The starting design was a nanobody set against ribosome maturation factor RimM from Eubacterium, with all three of its CDR loops touching a patch of strands and loops near the target's C-terminus. Every structure and change in binding described here was predicted by computation, and none was observed in an experiment.

RimM sequence: MREHLTGKRSPEHAGDMVELGKVTAAVGLRGEVRVFRYSGTKSTFENRSTILVAGKSYPLEHVRYQKNMAVLKLGGVDDRTAAEHLRGAVVEMPADELPELDDGSFYIRDLLGMTVLNEEDGKVMGSLSNVLTDRAQDIYVVRLADGREIMVPAVKEFIRSIDGEKREIRVTLIEGMME

Starting nanobody: EVQLVESGGGLVQAGDSLRLSCTASGRTSGIFAAAWFRQAPGKEREFVSVILLLAGYTDYADSVRGRFSISADSAKNTVYLQMNSLKPEDTAVYYCAVTRSMIVSKLRRPEGYAHWGQGTQVTVSS

Co-folded model of the target and the binder:
Amino acid sequence: MREHLTGKRSPEHAGDMVELGKVTAAVGLRGEVRVFRYSGTKSTFENRSTILVAGKSYPLEHVRYQKNMAVLKLGGVDDRTAAEHLRGAVVEMPADELPELDDGSFYIRDLLGMTVLNEEDGKVMGSLSNVLTDRAQDIYVVRLADGREIMVPAVKEFIRSIDGEKREIRVTLIEGMME
Amino acid sequence: EVQLVESGGGLVQAGDSLRLSCTASGRTSGIFAAAWFRQAPGKEREFVSVILLLAGYTDYADSVRGRFSISADSAKNTVYLQMNSLKPEDTAVYYCAVTRSMIVSKLRRPEGYAHWGQGTQVTVSS
Repeated sequence: MREHLTGKRSPEHAGDMVELGKVTAAVGLRGEVRVFRYSGTKSTFENRSTILVAGKSYPLEHVRYQKNMAVLKLGGVDDRTAAEHLRGAVVEMPADELPELDDGSFYIRDLLGMTVLNEEDGKVMGSLSNVLTDRAQDIYVVRLADGREIMVPAVKEFIRSIDGEKREIRVTLIEGMME
Repeated sequence: EVQLVESGGGLVQAGDSLRLSCTASGRTSGIFAAAWFRQAPGKEREFVSVILLLAGYTDYADSVRGRFSISADSAKNTVYLQMNSLKPEDTAVYYCAVTRSMIVSKLRRPEGYAHWGQGTQVTVSS
């Protein structure tokens, strides 16, 4: 049985903030808000004490989930009228507060710029310049020292290891790939 | 050695569709990309479309984007080009080509491909 390497797409961000989703509706009478979650955000709401909504920090008192939505109770938002005023607001957090991924995956934003090394001789090939997604198999785009780019499918046959502490990706080359 | 055989060409009227096939045989392991090129009389071969066989990434020349679609069936070692809304300007010999190279700049260039089929004629009348 083979494992596939995956990079997880971070939520969209502007500067040092990461957008987690957008308020779509007020829920109930106690001031809860329903948020459409961007991909990969479920764990980012858990165990948070605060969250930004429309650029303002709120205590995050409770989170519950409905399919691809989250329902949040924000401190200080205590009735339906107050919750309705937040409709359309962007929900965000500081980028440096993204949770660590425990399953061996990486956020794509953290992969970009990593040094790419040839597994067989340990020499630097270049750096990861892009990850192409929205298909069955992600593709790592590596910018070589001479300015050329190669496309490497993100599968274990080619991507041998990713070291987040050293910021290194080791790849195996096959005959003909660089010709 | 890799051998490529194209099929599906023919004479059609403007607005019609055709589906080209390219079947690979021989030493097919390690092929990274397959592409279609075309050559009209008196012109150089020009890029039409490419597919990366392991990842399904596709790209198209601007002149065919939205009208042509490339796909692959790995079980049959076959690459297809679905050509819709054909125009007289699409008249050409269509060639299938494959490469083991991963270099991005070579994917749209004939020089990036080591193995070619013999071509199939597509003629679009007005």

Numbering runs sequentially along each chain and follows no antibody scheme. CDR3 lay along a target strand, with backbone hydrogen bonds from its V104 to RimM E149 and from its M102 to RimM M151 and the loop residue M177. The M102 side chain nestled among target I150, V152, F158 and M177, while the binder's I103 and K106 held the end of the target chain. F32 in CDR1 rested on RimM M151 and P153, and L52, L54, A55 and Y57 in CDR2 covered the surface around them.

This design was the first baseline. Each round made several replacements together, so none was tested alone.

Round 1 made Y57T, I103R, V104I and K106P, and computed binding fell sharply. Y57 had covered RimM L132, R135, I139 and M151, I103 had leaned on M178 and E179, and K106 had hydrogen-bonded to the E179 backbone. The variant could not be placed reliably, so its new contacts were unknown. Threonine may have covered too little surface, or proline may have distorted CDR3. The baseline was kept.

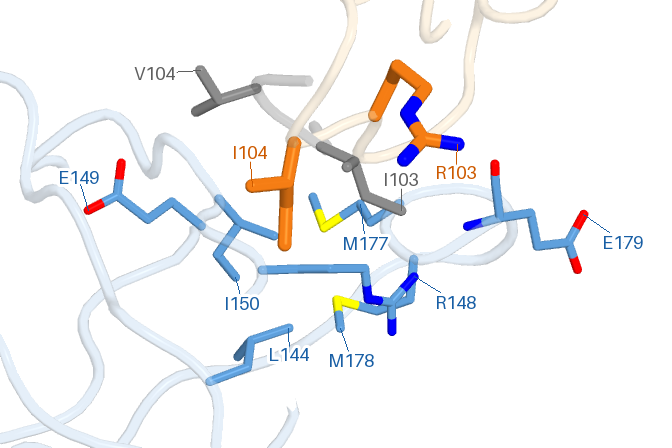
I103R and V104I overlaid on the baseline pose near RimM R148, E149 and M178, with old side chains gray, new ones orange and target residues blue. In every panel, a dashed line is a polar contact in that particular model; the text goes by what most predictions agree on, which may be fewer bonds.

Round 2 tried L54V, S101T and I103P, giving a much poorer predicted binder. L54 had reached target P153 and F158, whereas S101 had only grazed G176, M177 and E179. No dependable pose emerged. Proline restricts the backbone, and at 103 it fell between the CDR3 residues that paired with the target strand, making it a plausible cause.

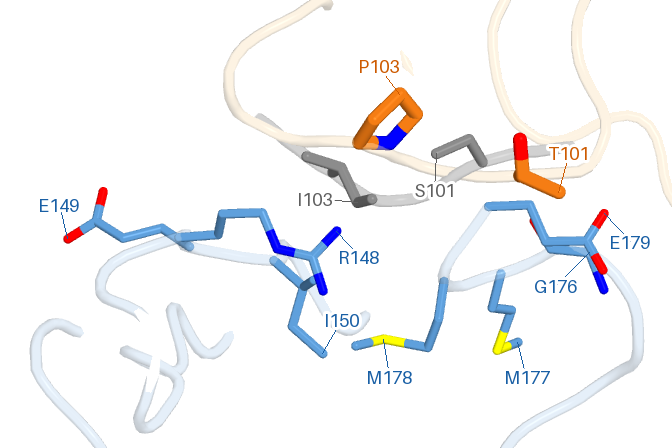
I103P and S101T overlaid on the baseline pose beside RimM G176 to E179.

In round 3, R100W, M102W and K106N made the modelled interaction weaker. W100, like the arginine, only brushed RimM G176 and M177. W102 kept the backbone hydrogen bonds, but its side chain left target I150 and picked up P153 and I174. N106 still bonded to the E179 backbone, without lysine's packing against that residue. The bulky ring at 102 may have fitted less well, or the lost packing at 106 may have mattered. Nothing was carried forward.

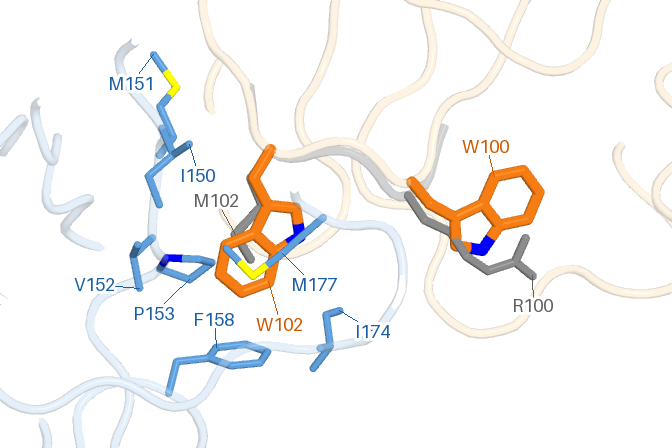
M102W and R100W with RimM I150, P153, F158, I174 and M177.

Round 4 combined M102F, V104D and L107F, and computed binding went far down. V104 had lain against target E149, I150 and M151, while L107 had scarcely reached M151. The new arrangement was too uncertain to read. Aspartate at 104 would have put a negative charge beside a glutamate and two hydrophobic residues, a likely mismatch.

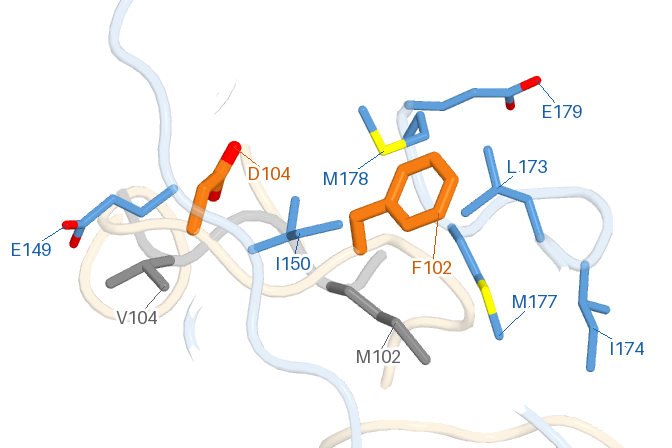
M102F and V104D overlaid on the baseline pose near RimM E149, I150 and M177.

With Y57I, R100H and V104Y, round 5 produced a far poorer predicted binder. R100 had made little contact to begin with, so suspicion fell on losing the ring at 57, beside target I139 and M151, or on crowding the strand pairing with tyrosine at 104. There was no trustworthy pose to check either idea against.

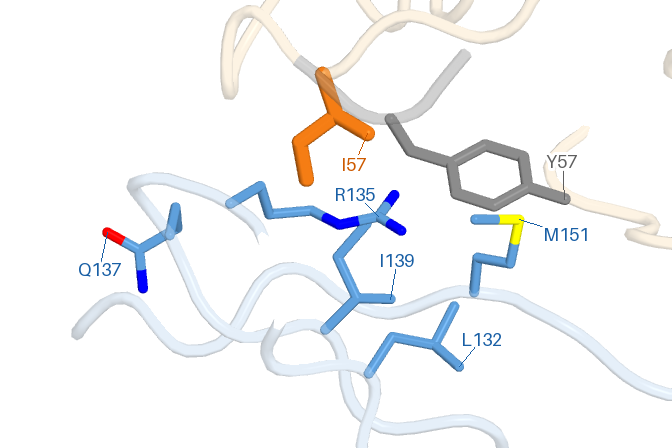
Y57I with RimM L132, R135, I139 and M151.

Round 6 brought Y57I, R100F, M102F and I103L, and the modelled interaction became much weaker. All the new side chains were hydrophobic, yet the nanobody found no convincing position. Shape may have mattered more than greasiness, since rigid phenylalanine cannot bend between target I150 and M177 as methionine can. The ring at 57 was also missing again.

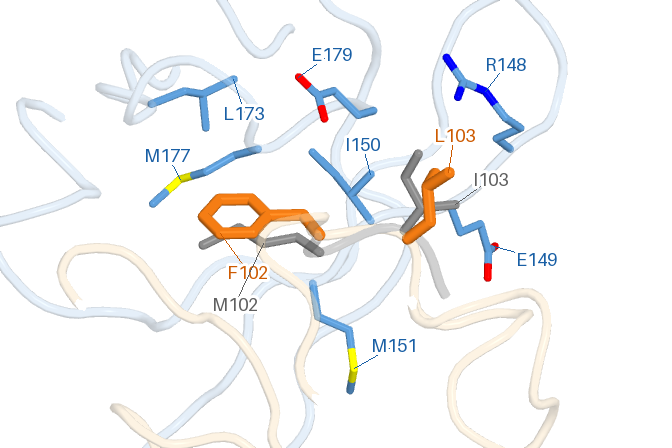
M102F and I103L with RimM R148, I150, M151 and M177.

Round 7 introduced S101Y, V104M, K106R and L107Y, and computed binding dropped steeply. Each replacement enlarged a CDR3 side chain near RimM E149 to M151 or the chain end at E179. Together they may have overfilled that space, although the predicted complex was too uncertain to show it.

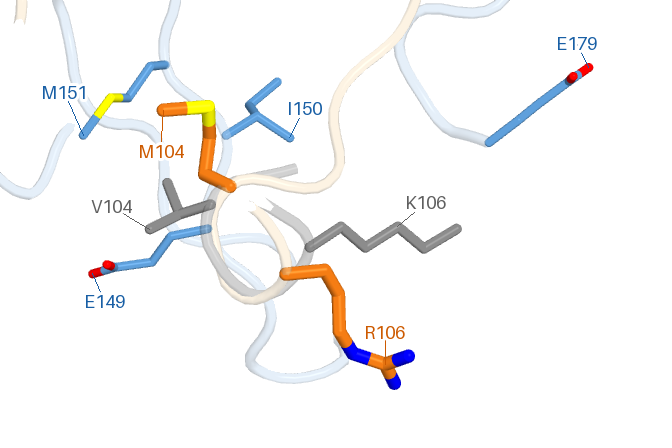
V104M and K106R overlaid on the baseline pose beside RimM E149, I150, M151 and E179.

A55Q, S101W and M102I, in round 8, gave a much poorer predicted binder. The small A55 had sat against target Q137 and I139, where glutamine may have lacked room. Tryptophan added considerable bulk at 101, and isoleucine reshaped the side chain facing RimM I150 and M177. Without a reliable pose, these effects could not be separated.

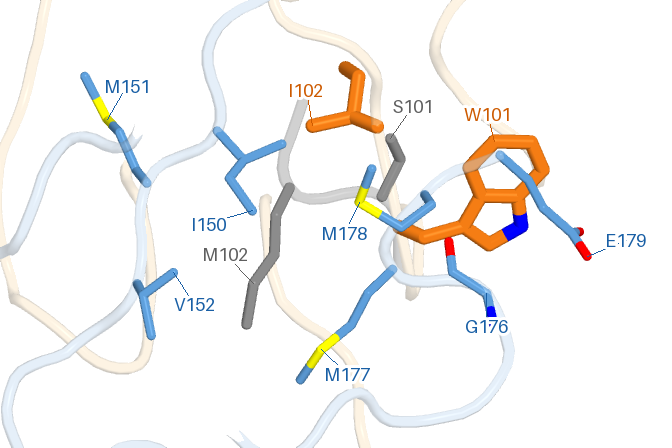
S101W and M102I overlaid on the baseline pose near RimM I150, M151, G176 and M177.

Round 9 made F32I, A55T and I103Y, which greatly weakened the modelled interaction. F32 had offered a flat ring to target M151 and P153, and methionine and proline both tend to pack well on aromatic faces. Isoleucine may have been a poor substitute, but positions 55 and 103 grew at the same time, and the new contacts could not be assigned.

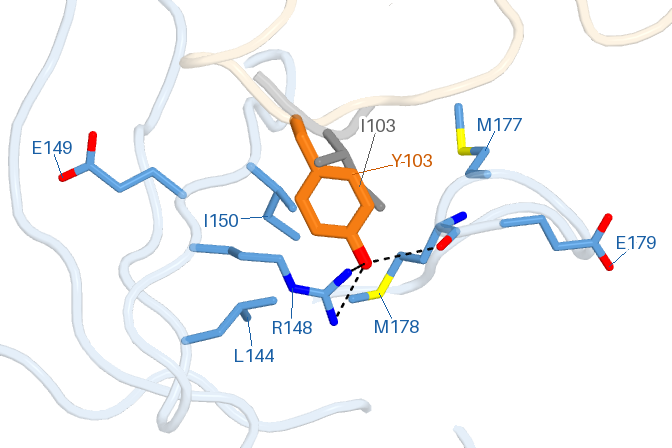
I103Y with RimM L144, R148, M178 and E179.

In round 10, F32V, L52Q, Y57F and M102G sent computed binding far down. Glycine removed the whole side chain that had filled the space among RimM I150, V152, F158 and M177. Around target M151, position 32 shrank and position 52 turned polar. A broad loss of hydrophobic packing was a reasonable inference, though no clear pose supported it.

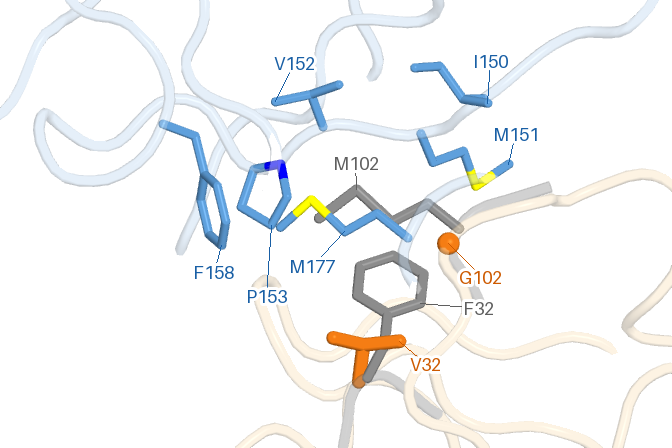
M102G and F32V overlaid on the baseline pose near RimM I150, M151, P153 and F158.

Round 11 tested A55E, M102Y and I103V, and the result was a far poorer predicted binder. Glutamate brought size and charge to alanine's spot by target I139, tyrosine brought a large ring and a hydroxyl to methionine's hydrophobic site, and valine offered less surface to target M178. Any of these could have contributed, and the variant's placement remained unresolved.

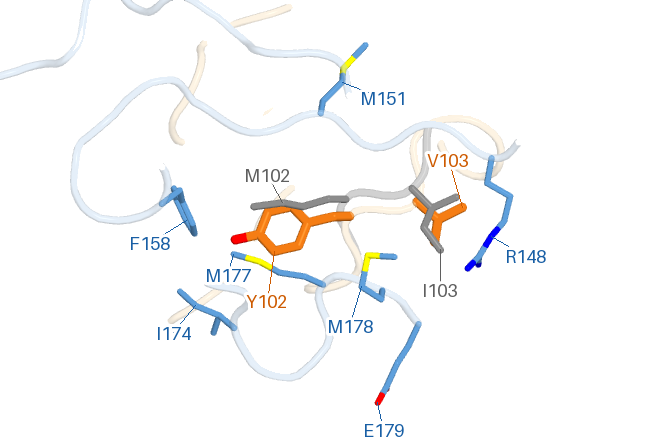
M102Y and I103V overlaid on the baseline pose near RimM F158, M177 and M178.

Round 12 used L54Y, S101Y and V104D, and the modelled interaction got much weaker. Aspartate near RimM E149 was again a suspect, as was the larger side chain where L54 had met P153 and F158. No credible complex came out, and the starting design remained the baseline.

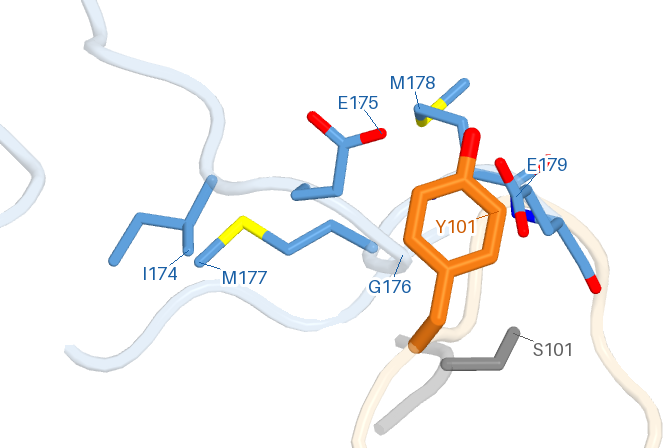
S101Y overlaid on the baseline pose beside RimM I174 to E179.

Round 13 made L52V, Y57H and L107F, and computed binding went up. V52 drew back from target M151, only skimming it and I139. H57 kept tyrosine's packing on RimM L132, I139 and M151 but no longer lay against R135, which now formed a hydrogen bond with the binder's unchanged T58. F107, like leucine, hardly touched M151. The smaller ring at 57 may have preserved useful coverage while letting R135 find a polar partner. All three replacements entered the new baseline.

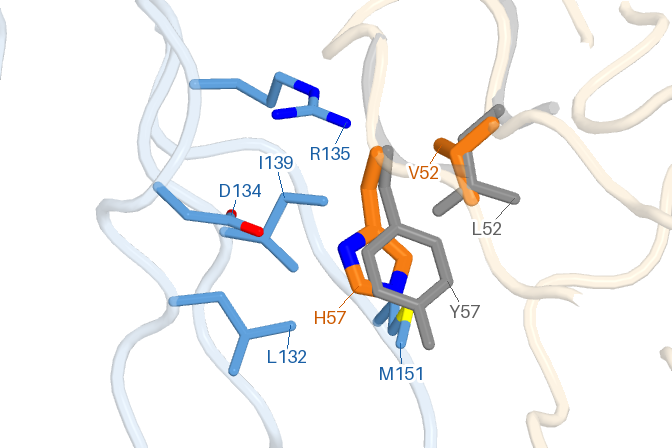
Y57H and L52V with RimM L132, R135, I139 and M151.

Round 14 applied F32Y, L54H, H57R and I103D to that baseline and gave a much poorer predicted binder. I103 had been resting on target R148, M178 and E179, so aspartate swapped hydrophobic surface for a charge near the acidic chain end. Arginine at 57 would also have approached the like-charged R135. Both explanations were tentative because the pose was uncertain, and the replacements were dropped.

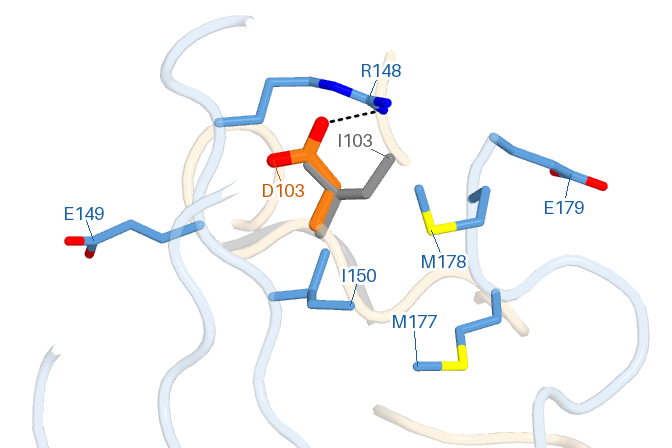
I103D with RimM R148, E149, M178 and E179.

In round 15, F32L, A55Y, V104I and F107L lowered computed binding a great deal. The return to leucine at 107 affected only a marginal contact with RimM M151. Losing the ring over M151 and P153, or forcing tyrosine against Q137 and I139, seemed a likelier cause, though the new contacts could not be read. The round 13 design stayed as the baseline.

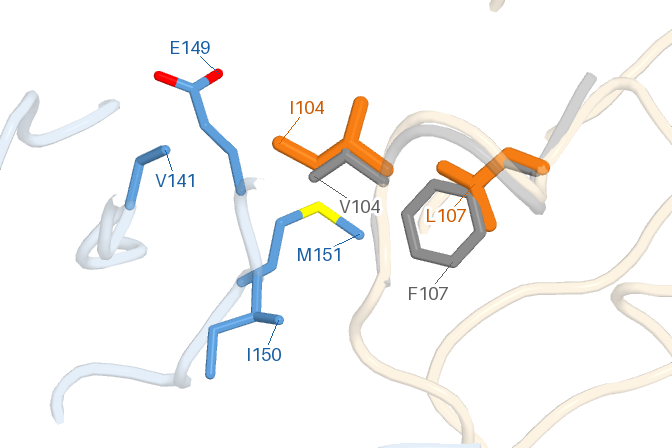
V104I and F107L with RimM V141, E149, I150 and M151.

Round 16 combined G56Y, M102V, V104I and K106N, and the modelled interaction got stronger. V102 kept the backbone bonds to RimM M151 and M177 and the packing on I150 and M177, but gave up methionine's reach to F158 and L173. I104 made the same contacts as valine, and N106 retained the bond to the E179 backbone while losing the packing there.

In CDR2, the G56 backbone had bonded to target R135, whereas Y56 merely grazed A136. T58 also lost its bond to R135, and H57 gained one. Elsewhere, F107 settled onto RimM M151 and L54 slipped off F158. This mix of gains and losses did not clearly explain the improvement, though valine and isoleucine favor extended backbones and may have suited the strand pairing. V104I and K106N had both appeared in poorer variants, which showed why a losing combination should not condemn all its members. All four replacements were kept.

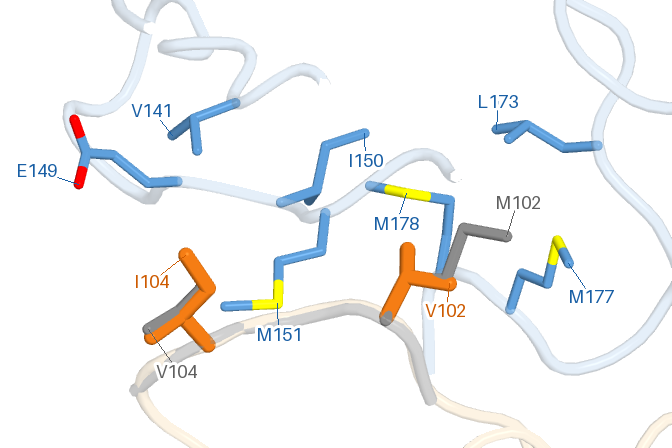
M102V and V104I with RimM E149, I150, M151 and M177.

The round 16 design was the best overall, a better predicted binder than the start with a confidently modelled interface. It carried L52V, G56Y, Y57H, M102V, V104I, K106N and L107F.

Final nanobody: EVQLVESGGGLVQAGDSLRLSCTASGRTSGIFAAAWFRQAPGKEREFVSVIVLLAYHTDYADSVRGRFSISADSAKNTVYLQMNSLKPEDTAVYYCAVTRSVIISNFRRPEGYAHWGQGTQVTVSS

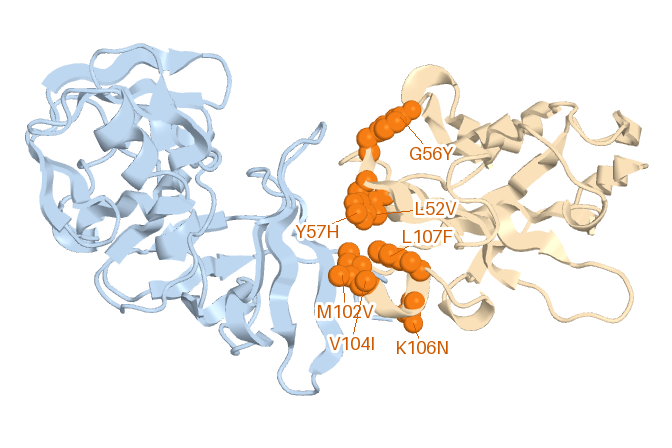
The whole final complex, with RimM pale blue, the nanobody pale orange and side chains that differ from the start as orange spheres.

For this target, the predictions favored a CDR3 that paired its backbone with RimM E149, M151 and M177 and carried moderately sized hydrophobic side chains: valine or methionine at 102, isoleucine at 103, and isoleucine or valine at 104. Asparagine or lysine at 106 supplied a hydrogen bond to the target's chain end. Around RimM M151, the best design placed phenylalanines at 32 and 107 and histidine at 57, whose ring could both pack and bond to R135. It also kept leucine at 54 against P153 and a small alanine at 55 against Q137 and I139.

The predictions disfavored combinations with aromatic residues or glycine at 102, aspartate or proline in the contacting stretch of CDR3, or any of the tested replacements of F32, L54, A55, S101 and I103. Since those changes always came with others, they are best treated as risks to avoid, with no single one shown to be responsible.